The starting design was a 66-residue minibinder that lay against a bacterial CarD-like/TRCF RNAP-interacting domain-containing protein, holding it mainly through one helix and one strand.

Target sequence: MYKINDTIVYPIYGCGKIKDLHKEEVGGNLIEYYELEFPDTNISISIPVSQTDNLSVRKPMKKEDLKTALKNLWKKVKLDKDDAINMDVIAKEHLNTGTVEDAIKLINMIKASERTKSENNKALSFSDDYNLKIAINFVRSEVEHVLGKKASKENKLTIE

Starting binder: MKEEELKELRFLLLKTYDSIKDKGVPLIAKVGDFVLPINPYPGSDKVITEEEFKKAVDEVLEEYKN

Structure prediction before any mutation:
Amino acid sequence: MYKINDTIVYPIYGCGKIKDLHKEEVGGNLIEYYELEFPDTNISISIPVSQTDNLSVRKPMKKEDLKTALKNLWKKVKLDKDDAINMDVIAKEHLNTGTVEDAIKLINMIKASERTKSENNKALSFSDDYNLKIAINFVRSEVEHVLGKKASKENKLTIE
Amino acid sequence: MKEEELKELRFLLLKTYDSIKDKGVPLIAKVGDFVLPINPYPGSDKVITEEEFKKAVDEVLEEYKN
């Protein structure tokens, strides 16, 4: 059970805040909702209180666990042809888990694709470019909350 | 708001729709003060398709950029 002003992590979006709780009538039943606020995106999301586990909502990682996960950020990985072709599916799978580890794996895979395409004078597709931005923002939001903005800069997670 | 930022916001909203469309969870997104119901409520005869959601997003983002 989360409280107003708790920081949570929502898949795809990253760190958000419980702004409010409210009840709405749905099919003759009163349903209680969390209102989640994501300041970096100007989006808020209302979800049923009973559905946080189904939606993979979690508390931010402990500092030491996050530091350990970050050791893999920007790791050069081997990308086979099937992974490059199926990147939209891979991105969905890795972002929907709502974990830093999977977001980092996705970042590393898209960066590997970017390097290969650059060697052939090609750029990332719009989908790959946007999924990379989403994954970086997801990791950055948690790093900034847990470790601070200096740690985000040191890990090359800042935009500009 | 810049055109690139609007495209990113649109992509993010469509990804959100895709992530929950098959879960049967009522979910409401808001962009500023604009409301975007993403998933139909259980027991509702309202059904939102991906095409209907895209249209709603484009309308909201057109208003939001102003």

All structures and outcomes described here were computational predictions, not measurements.

On the binder's first helix, Phe11 rested against target Ser127, Tyr130, Asn131 and Ile134, while binder Leu12 reached target Tyr13 and Ile43. Binder Glu4 and Glu8 formed salt bridges with target Lys133, as binder Asp18 did with target Lys92. In the binder's first strand, Ile28 and Lys30 paired backbone to backbone with target Ser46 and Ser44. Each variant edited the best binder so far, called the baseline, and was compared with it.

## Variant 1

The pair p.Phe11Trp and p.Lys23Tyr ranked worse. Binder Trp11 kept most of phenylalanine's packing and hydrogen-bonded to target Asn131, but binder Lys15 lost its own bond to that residue, suggesting that the larger ring disturbed its neighbor. In the binder's loop, Tyr23 traded a hydrogen bond to the target Asn54 backbone for contact with target Leu55.

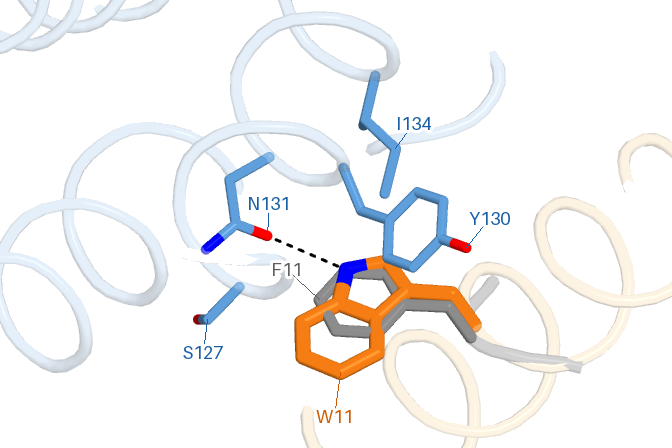
The edit p.Phe11Trp, with the old side chain gray, the new one orange, and target Ser127, Tyr130, Asn131 and Ile134 blue. In every panel, a dashed line is a polar contact in that particular model; the text follows the consensus of the predictions, so the two can differ.

## Variant 2

Together, p.Leu9Ala, p.Tyr41Ile and p.Lys46Glu ranked better and were carried forward. Binder Ala9 only grazed target Ile43, where leucine had packed, and binder Ile41 gave up tyrosine's contact with target Val26. Binder loop position 46 had no steady partner before or after. Although binder Met1 gained contact with target Asn42, the contacts did not readily explain the improvement.

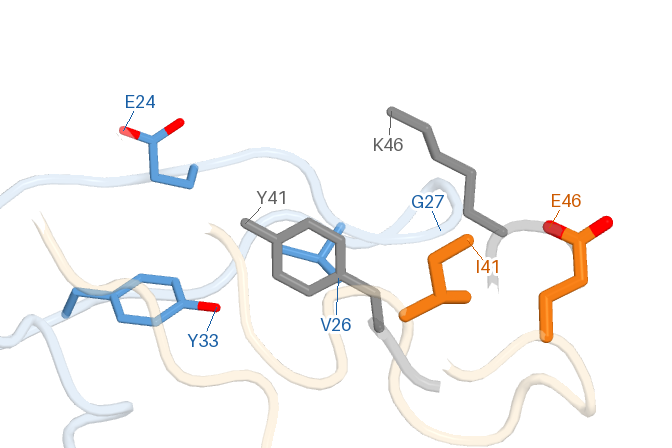
The edits p.Tyr41Ile and p.Lys46Glu near target Glu24, Val26, Gly27 and Tyr33.

## Variant 3

With p.Pro40Asn and p.Asp45Glu, the design ranked better and became the baseline. Neither loop position held the target before or after, and binder Pro42 lost contact with target Val26. Removing a rigid proline may have relaxed the loop, but the interface offered no clear reason.

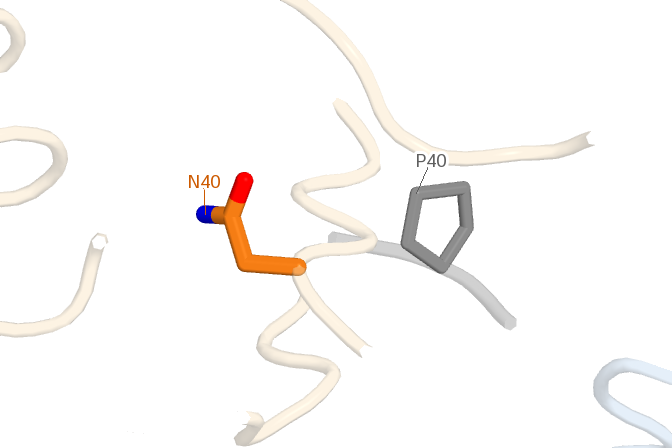
The edit p.Pro40Asn, with the old binder overlaid on the new pose and no target residue near enough to draw.

## Variant 4

Combining p.Asp18Ala with p.Leu27Lys ranked far worse. The binder could no longer be placed reliably. Its Asp18 had paired with target Lys92, and its Leu27 had nestled against target Ile45 and Ile47. Burying a charge beside those isoleucines was probably costly, though the missing salt bridge may have contributed.

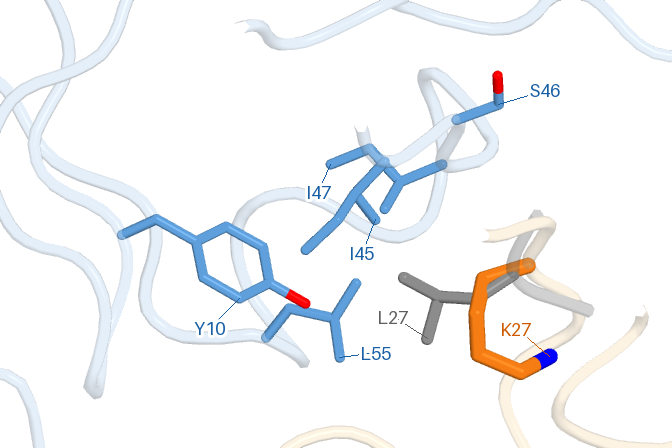
The edit p.Leu27Lys with target Tyr10, Ile45, Ile47 and Leu55.

## Variant 5

The edits p.Glu4Lys and p.Glu46Asp ranked about level with the baseline and were not kept. Binder position 4 lost its salt bridge and hydrogen bond to target Lys133 and Tyr130, respectively. It also swapped one like-charged neighbor for another, target Asp129 for Lys133, which may have softened the cost. Binder Asp46 stayed at the fringe, near target Gly27.

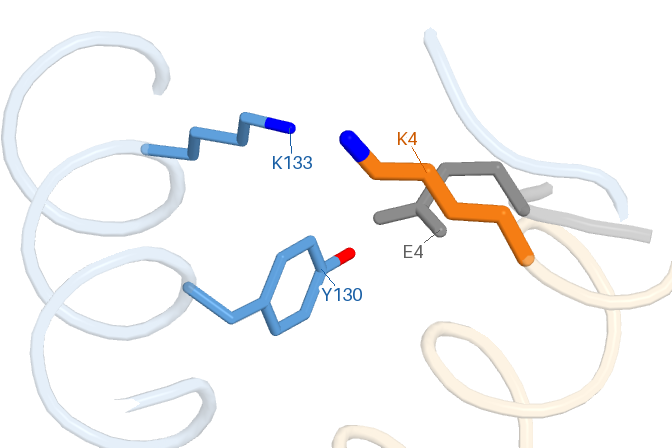
The edit p.Glu4Lys beside target Tyr130 and Lys133.

## Variant 6

The variant carrying p.Leu12Lys and p.Ala29Asp ranked far worse, with no dependable bound arrangement. Binder Leu12 had packed against target Tyr13 and Ile43, while binder Ala29 had brushed target Ser44 and Ile45. Both edits put charges into largely nonpolar surroundings, which likely could not repay the cost of stripping away their water.

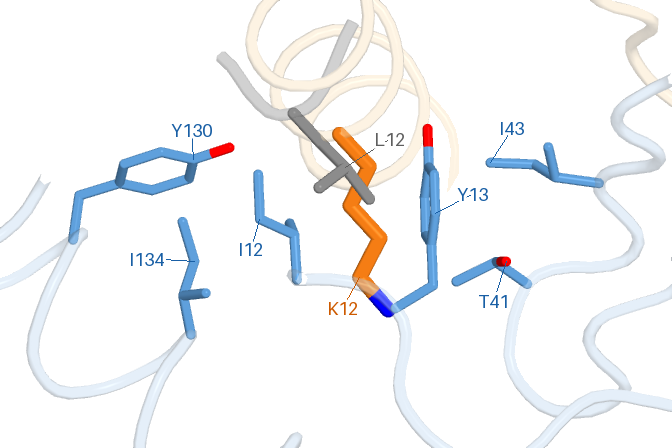
The edit p.Leu12Lys with target Tyr13, Ile43, Tyr130 and Ile134.

## Variant 7

After p.Phe11Leu and p.Ser19Leu, the design ranked far worse. Binder Leu11 touched target Phe126 and Tyr130 but lost the aromatic ring's reach to target Ser127, Asn131 and Ile134. Binder Leu19 pressed against target Tyr10, Pro11 and Asn96, where serine had made only light contact. Binder Glu4 also lost its salt bridge, hinting that the helix had shifted.

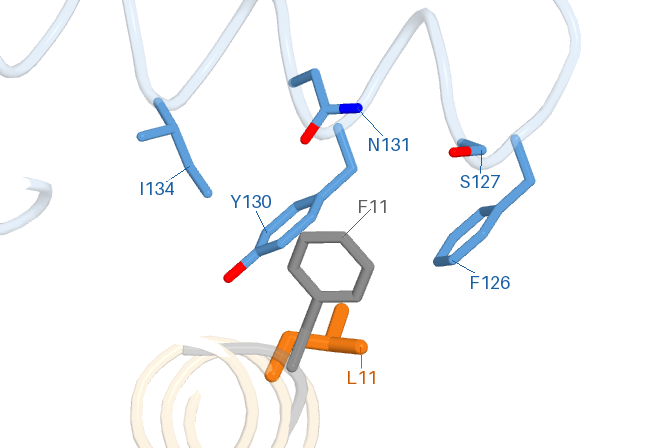
The edit p.Phe11Leu among target Phe126, Ser127, Tyr130, Asn131 and Ile134.

## Variant 8

Two strand edits, p.Leu27Ser and p.Ile28His, ranked worse. Both new side chains hydrogen-bonded to target Ser46, and the backbone pairing there survived. However, binder position 27 stopped packing against target Ile45 and Ile47, and position 28 left target Glu24 and Tyr33. The added polar bonds apparently did not make up for that lost packing.

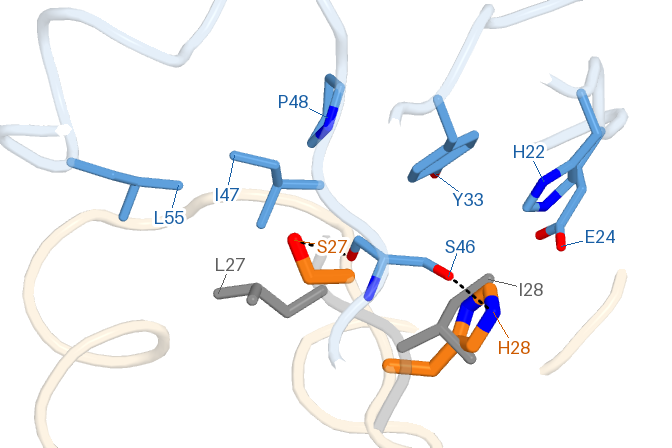
The edits p.Leu27Ser and p.Ile28His near target Glu24, Tyr33, Ser46 and Ile47.

## Variant 9

The set p.Thr16Tyr, p.Asp18Gln and p.Pro26Phe ranked far worse. Binder Tyr16 packed more widely but hydrogen-bonded to target Tyr10 instead of Tyr13. Neutral binder Gln18 lost the salt bridge to target Lys92, and binder Phe26 moved from target Pro48 to Val26. Binder Lys15 also left target Ile12 and Leu95, so the added bulk may have unseated the helix.

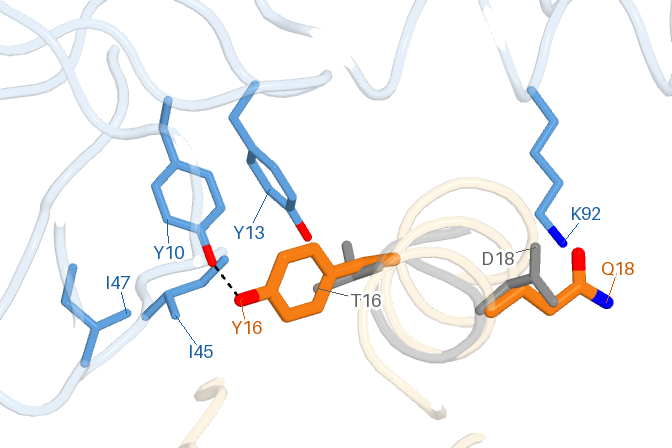
The edits p.Thr16Tyr and p.Asp18Gln with target Tyr10, Tyr13, Ile45 and Lys92.

## Variant 10

Paired with p.Ile28His, p.Leu27Phe ranked worse. Binder Phe27 retained target Ile45 and Ile47 and added Tyr10. Binder His28 kept its backbone bond but lost isoleucine's packing against target Glu24 and Tyr33. Either a crowded ring or that lost packing could have been responsible.

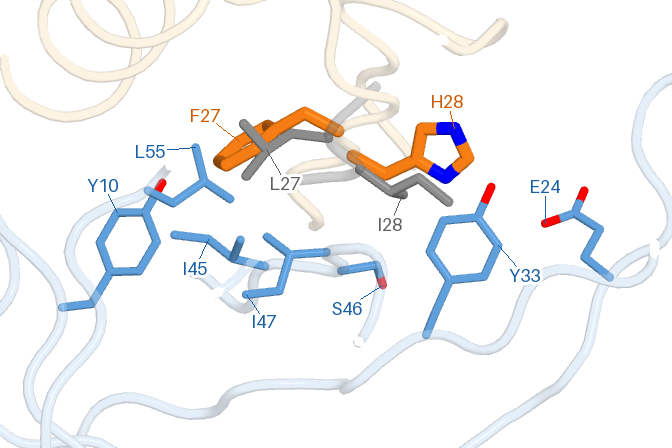
The edits p.Leu27Phe and p.Ile28His beside target Tyr10, Glu24, Tyr33, Ile45 and Ile47.

## Variant 11

The ranking hardly moved with p.Leu27Ala, p.Ala29Val and p.Ile41Gln, so the baseline stood. Binder Ala27 gave up leucine's firm packing, Val29 skimmed target Ile43 through Ile45, and binder Gln41 remained peripheral. The larger valine, or new contacts from binder Lys23 to target Asn54 and Leu55, may have offset the loss of leucine.

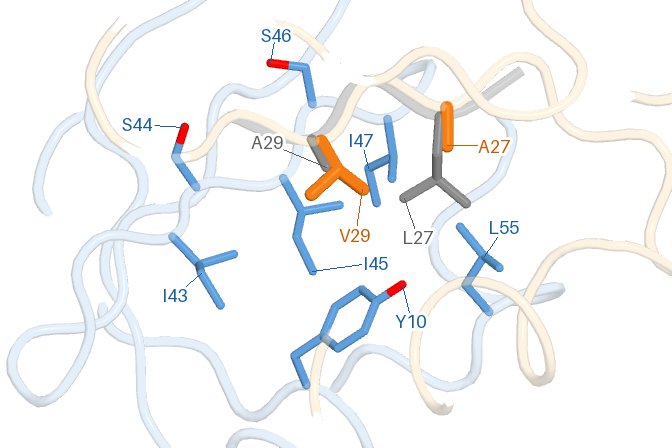
The edits p.Leu27Ala and p.Ala29Val along target Ile43 through Ile47.

## Variant 12

The helix edits p.Leu12Ala and p.Ser19Phe ranked far worse. Binder Ala12 still met target Tyr13 but fell short of Ile43. Binder Phe19 spread across target Tyr10, Pro11, Ile12, Leu55 and Asn96, while binder Thr16 lost its hold on target Tyr13. The ring may have gained its contacts by propping the helix away.

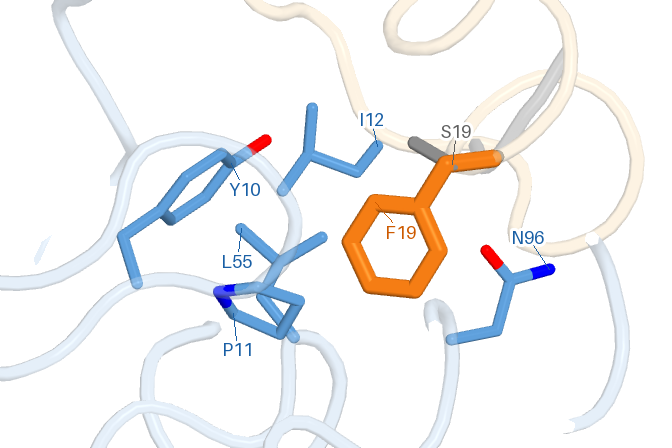
The edit p.Ser19Phe among target Tyr10, Pro11, Ile12, Leu55 and Asn96.

## Variant 13

A design with p.Leu27Phe and p.Glu46Asp ranked worse. Binder Phe27 again added target Tyr10 to leucine's partners, while binder Asp46 had no lasting contact. Because p.Glu46Asp had already appeared in a variant that ranked level, phenylalanine was the likelier cause, perhaps being too bulky for this site.

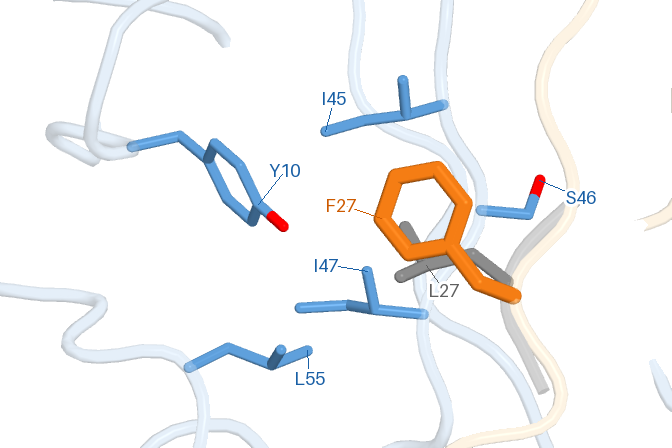
The edit p.Leu27Phe against target Tyr10, Ile45 and Ile47.

## Variant 14

Introduced together, p.Glu8Gln, p.Ser19Lys and p.Tyr64Trp ranked worse. Binder Gln8 lost the salt bridge to target Lys133, and Trp64, on the binder's second helix, lost a hydrogen bond to target Asn42. Binder Lys19 packed against target Pro11, Ile12 and Asn96 and bonded to the target Leu55 backbone. Lost polar pairings or crowding at position 19 could explain the decline.

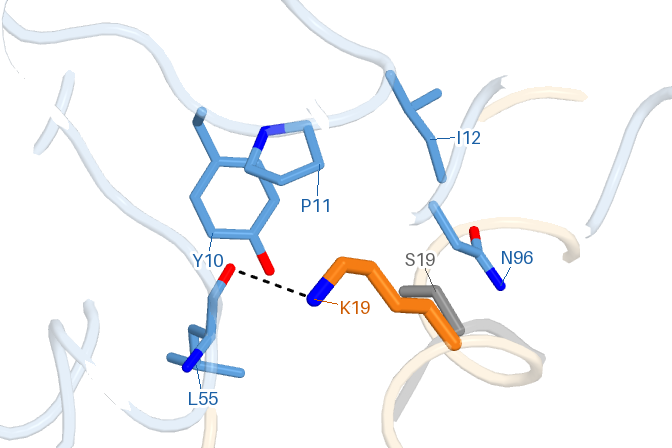
The edit p.Ser19Lys near target Pro11, Ile12, Leu55 and Asn96.

## Variant 15

The combination of p.Leu27Ile and p.Ala29Val ranked better, and both joined the baseline. Binder Ile27 replaced leucine's focused packing with light contacts across target residues including Tyr10, Ile45, Ile47 and Leu55, while binder Val29 brushed target Ile43 and Ser44. Binder Ile28 and Asn39 gained packing against target Ser46 and Val26, respectively. Isoleucine and valine branch near the backbone and favor strands, so they may have steadied the pairing, though neither was tested alone.

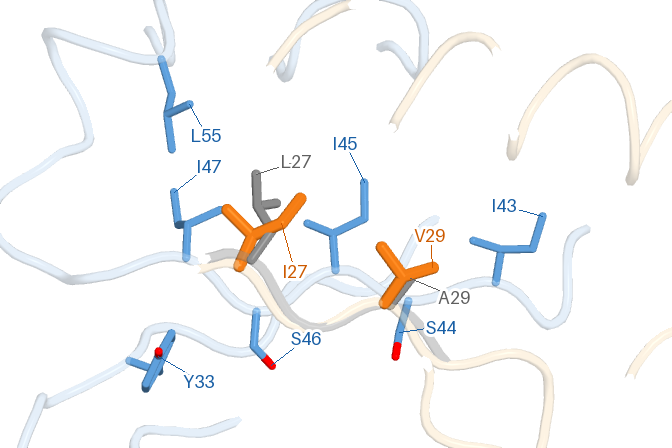
The edits p.Leu27Ile and p.Ala29Val beside target Ile43 through Ile47 and Leu55.

## Variant 16

With p.Lys15Arg, p.Ser19Thr and p.Val25Ala, the binder ranked far worse. Its Arg15 kept the bond to target Asn131 and gained a salt bridge to target Asp88, but left target Leu95 and Ile134 and approached positively charged target Lys92. Binder Thr19 settled against target Ile12, and binder Ala25 lost target Pro48. Lost nonpolar packing and charge repulsion plausibly outweighed the new bridge.

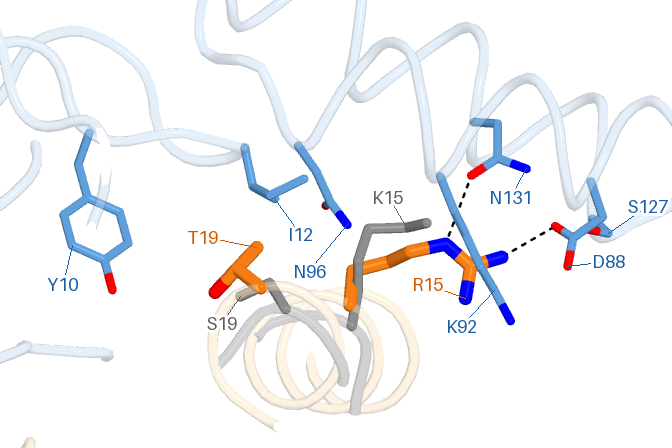
The edits p.Lys15Arg and p.Ser19Thr with target Ile12, Asp88, Lys92 and Asn131.

## Variant 17

The edits p.Ile27Thr and p.Tyr64Phe ranked worse. Binder Thr27 kept only faint contact with target Ser46 and Ile47, while binder Phe64 grazed target Asn42 much as tyrosine had. Threonine is also branched, but smaller and polar, which suggested that branching alone was insufficient in this hydrophobic patch.

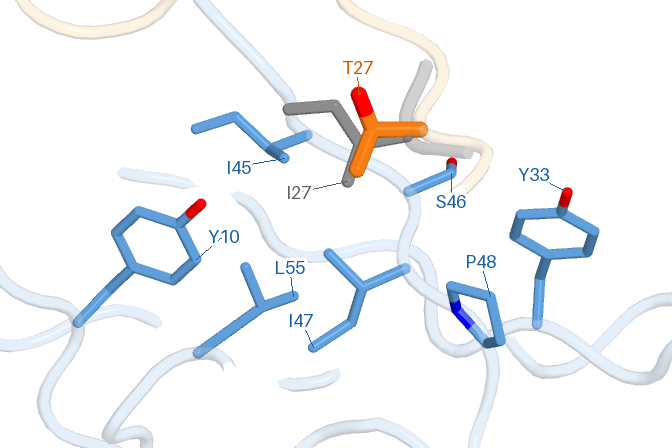
The edit p.Ile27Thr near target Ile45, Ser46, Ile47 and Leu55.

## The final design and what the target favored

Variant 15 was the best overall, ranking far better than the start, with a confidently predicted interface. It carried p.Leu9Ala, p.Leu27Ile, p.Ala29Val, p.Pro40Asn, p.Tyr41Ile, p.Asp45Glu and p.Lys46Glu.

Final binder: MKEEELKEARFLLLKTYDSIKDKGVPIIVKVGDFVLPINNIPGSEEVITEEEFKKAVDEVLEEYKN

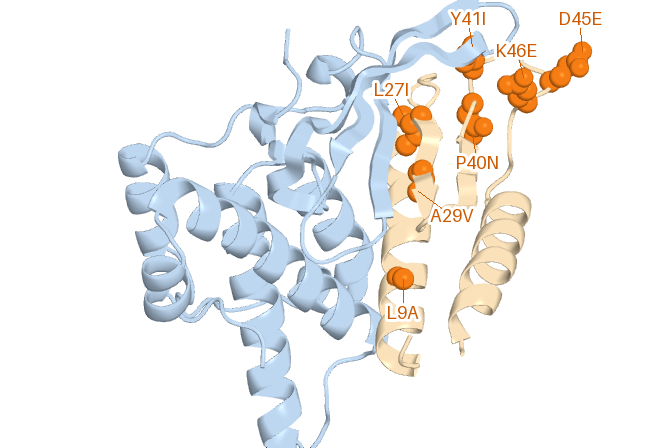
The final complex, with the target pale blue, the binder pale orange and side chains changed from the start as orange spheres.

Because edits always came in groups, individual preferences remained inferences. On the binder's helix, the predictions favored aromatic Phe11 against target Tyr130 and Ile134, and aliphatic Leu12 with small, hydrogen-bonding Thr16 against target Tyr13. They also favored binder Lys15, which combined nonpolar packing with a bond to target Asn131, and acidic binder residues at 8 and 18, facing target Lys133 and Lys92.

Along the binder's strand, they favored branched hydrophobic residues at 27 through 29, with backbone pairing to target Ser44 and Ser46 and nearby binder Val25 and Pro26 covering target Pro48. Binder position 4 and the edited loop positions from 40 to 46 appeared more tolerant. The predictions argued against charges at binder positions 12, 27 and 29, aromatic or polar residues at 27, histidine at 28, and enlarging Ser19, even when the larger side chain touched more of the target.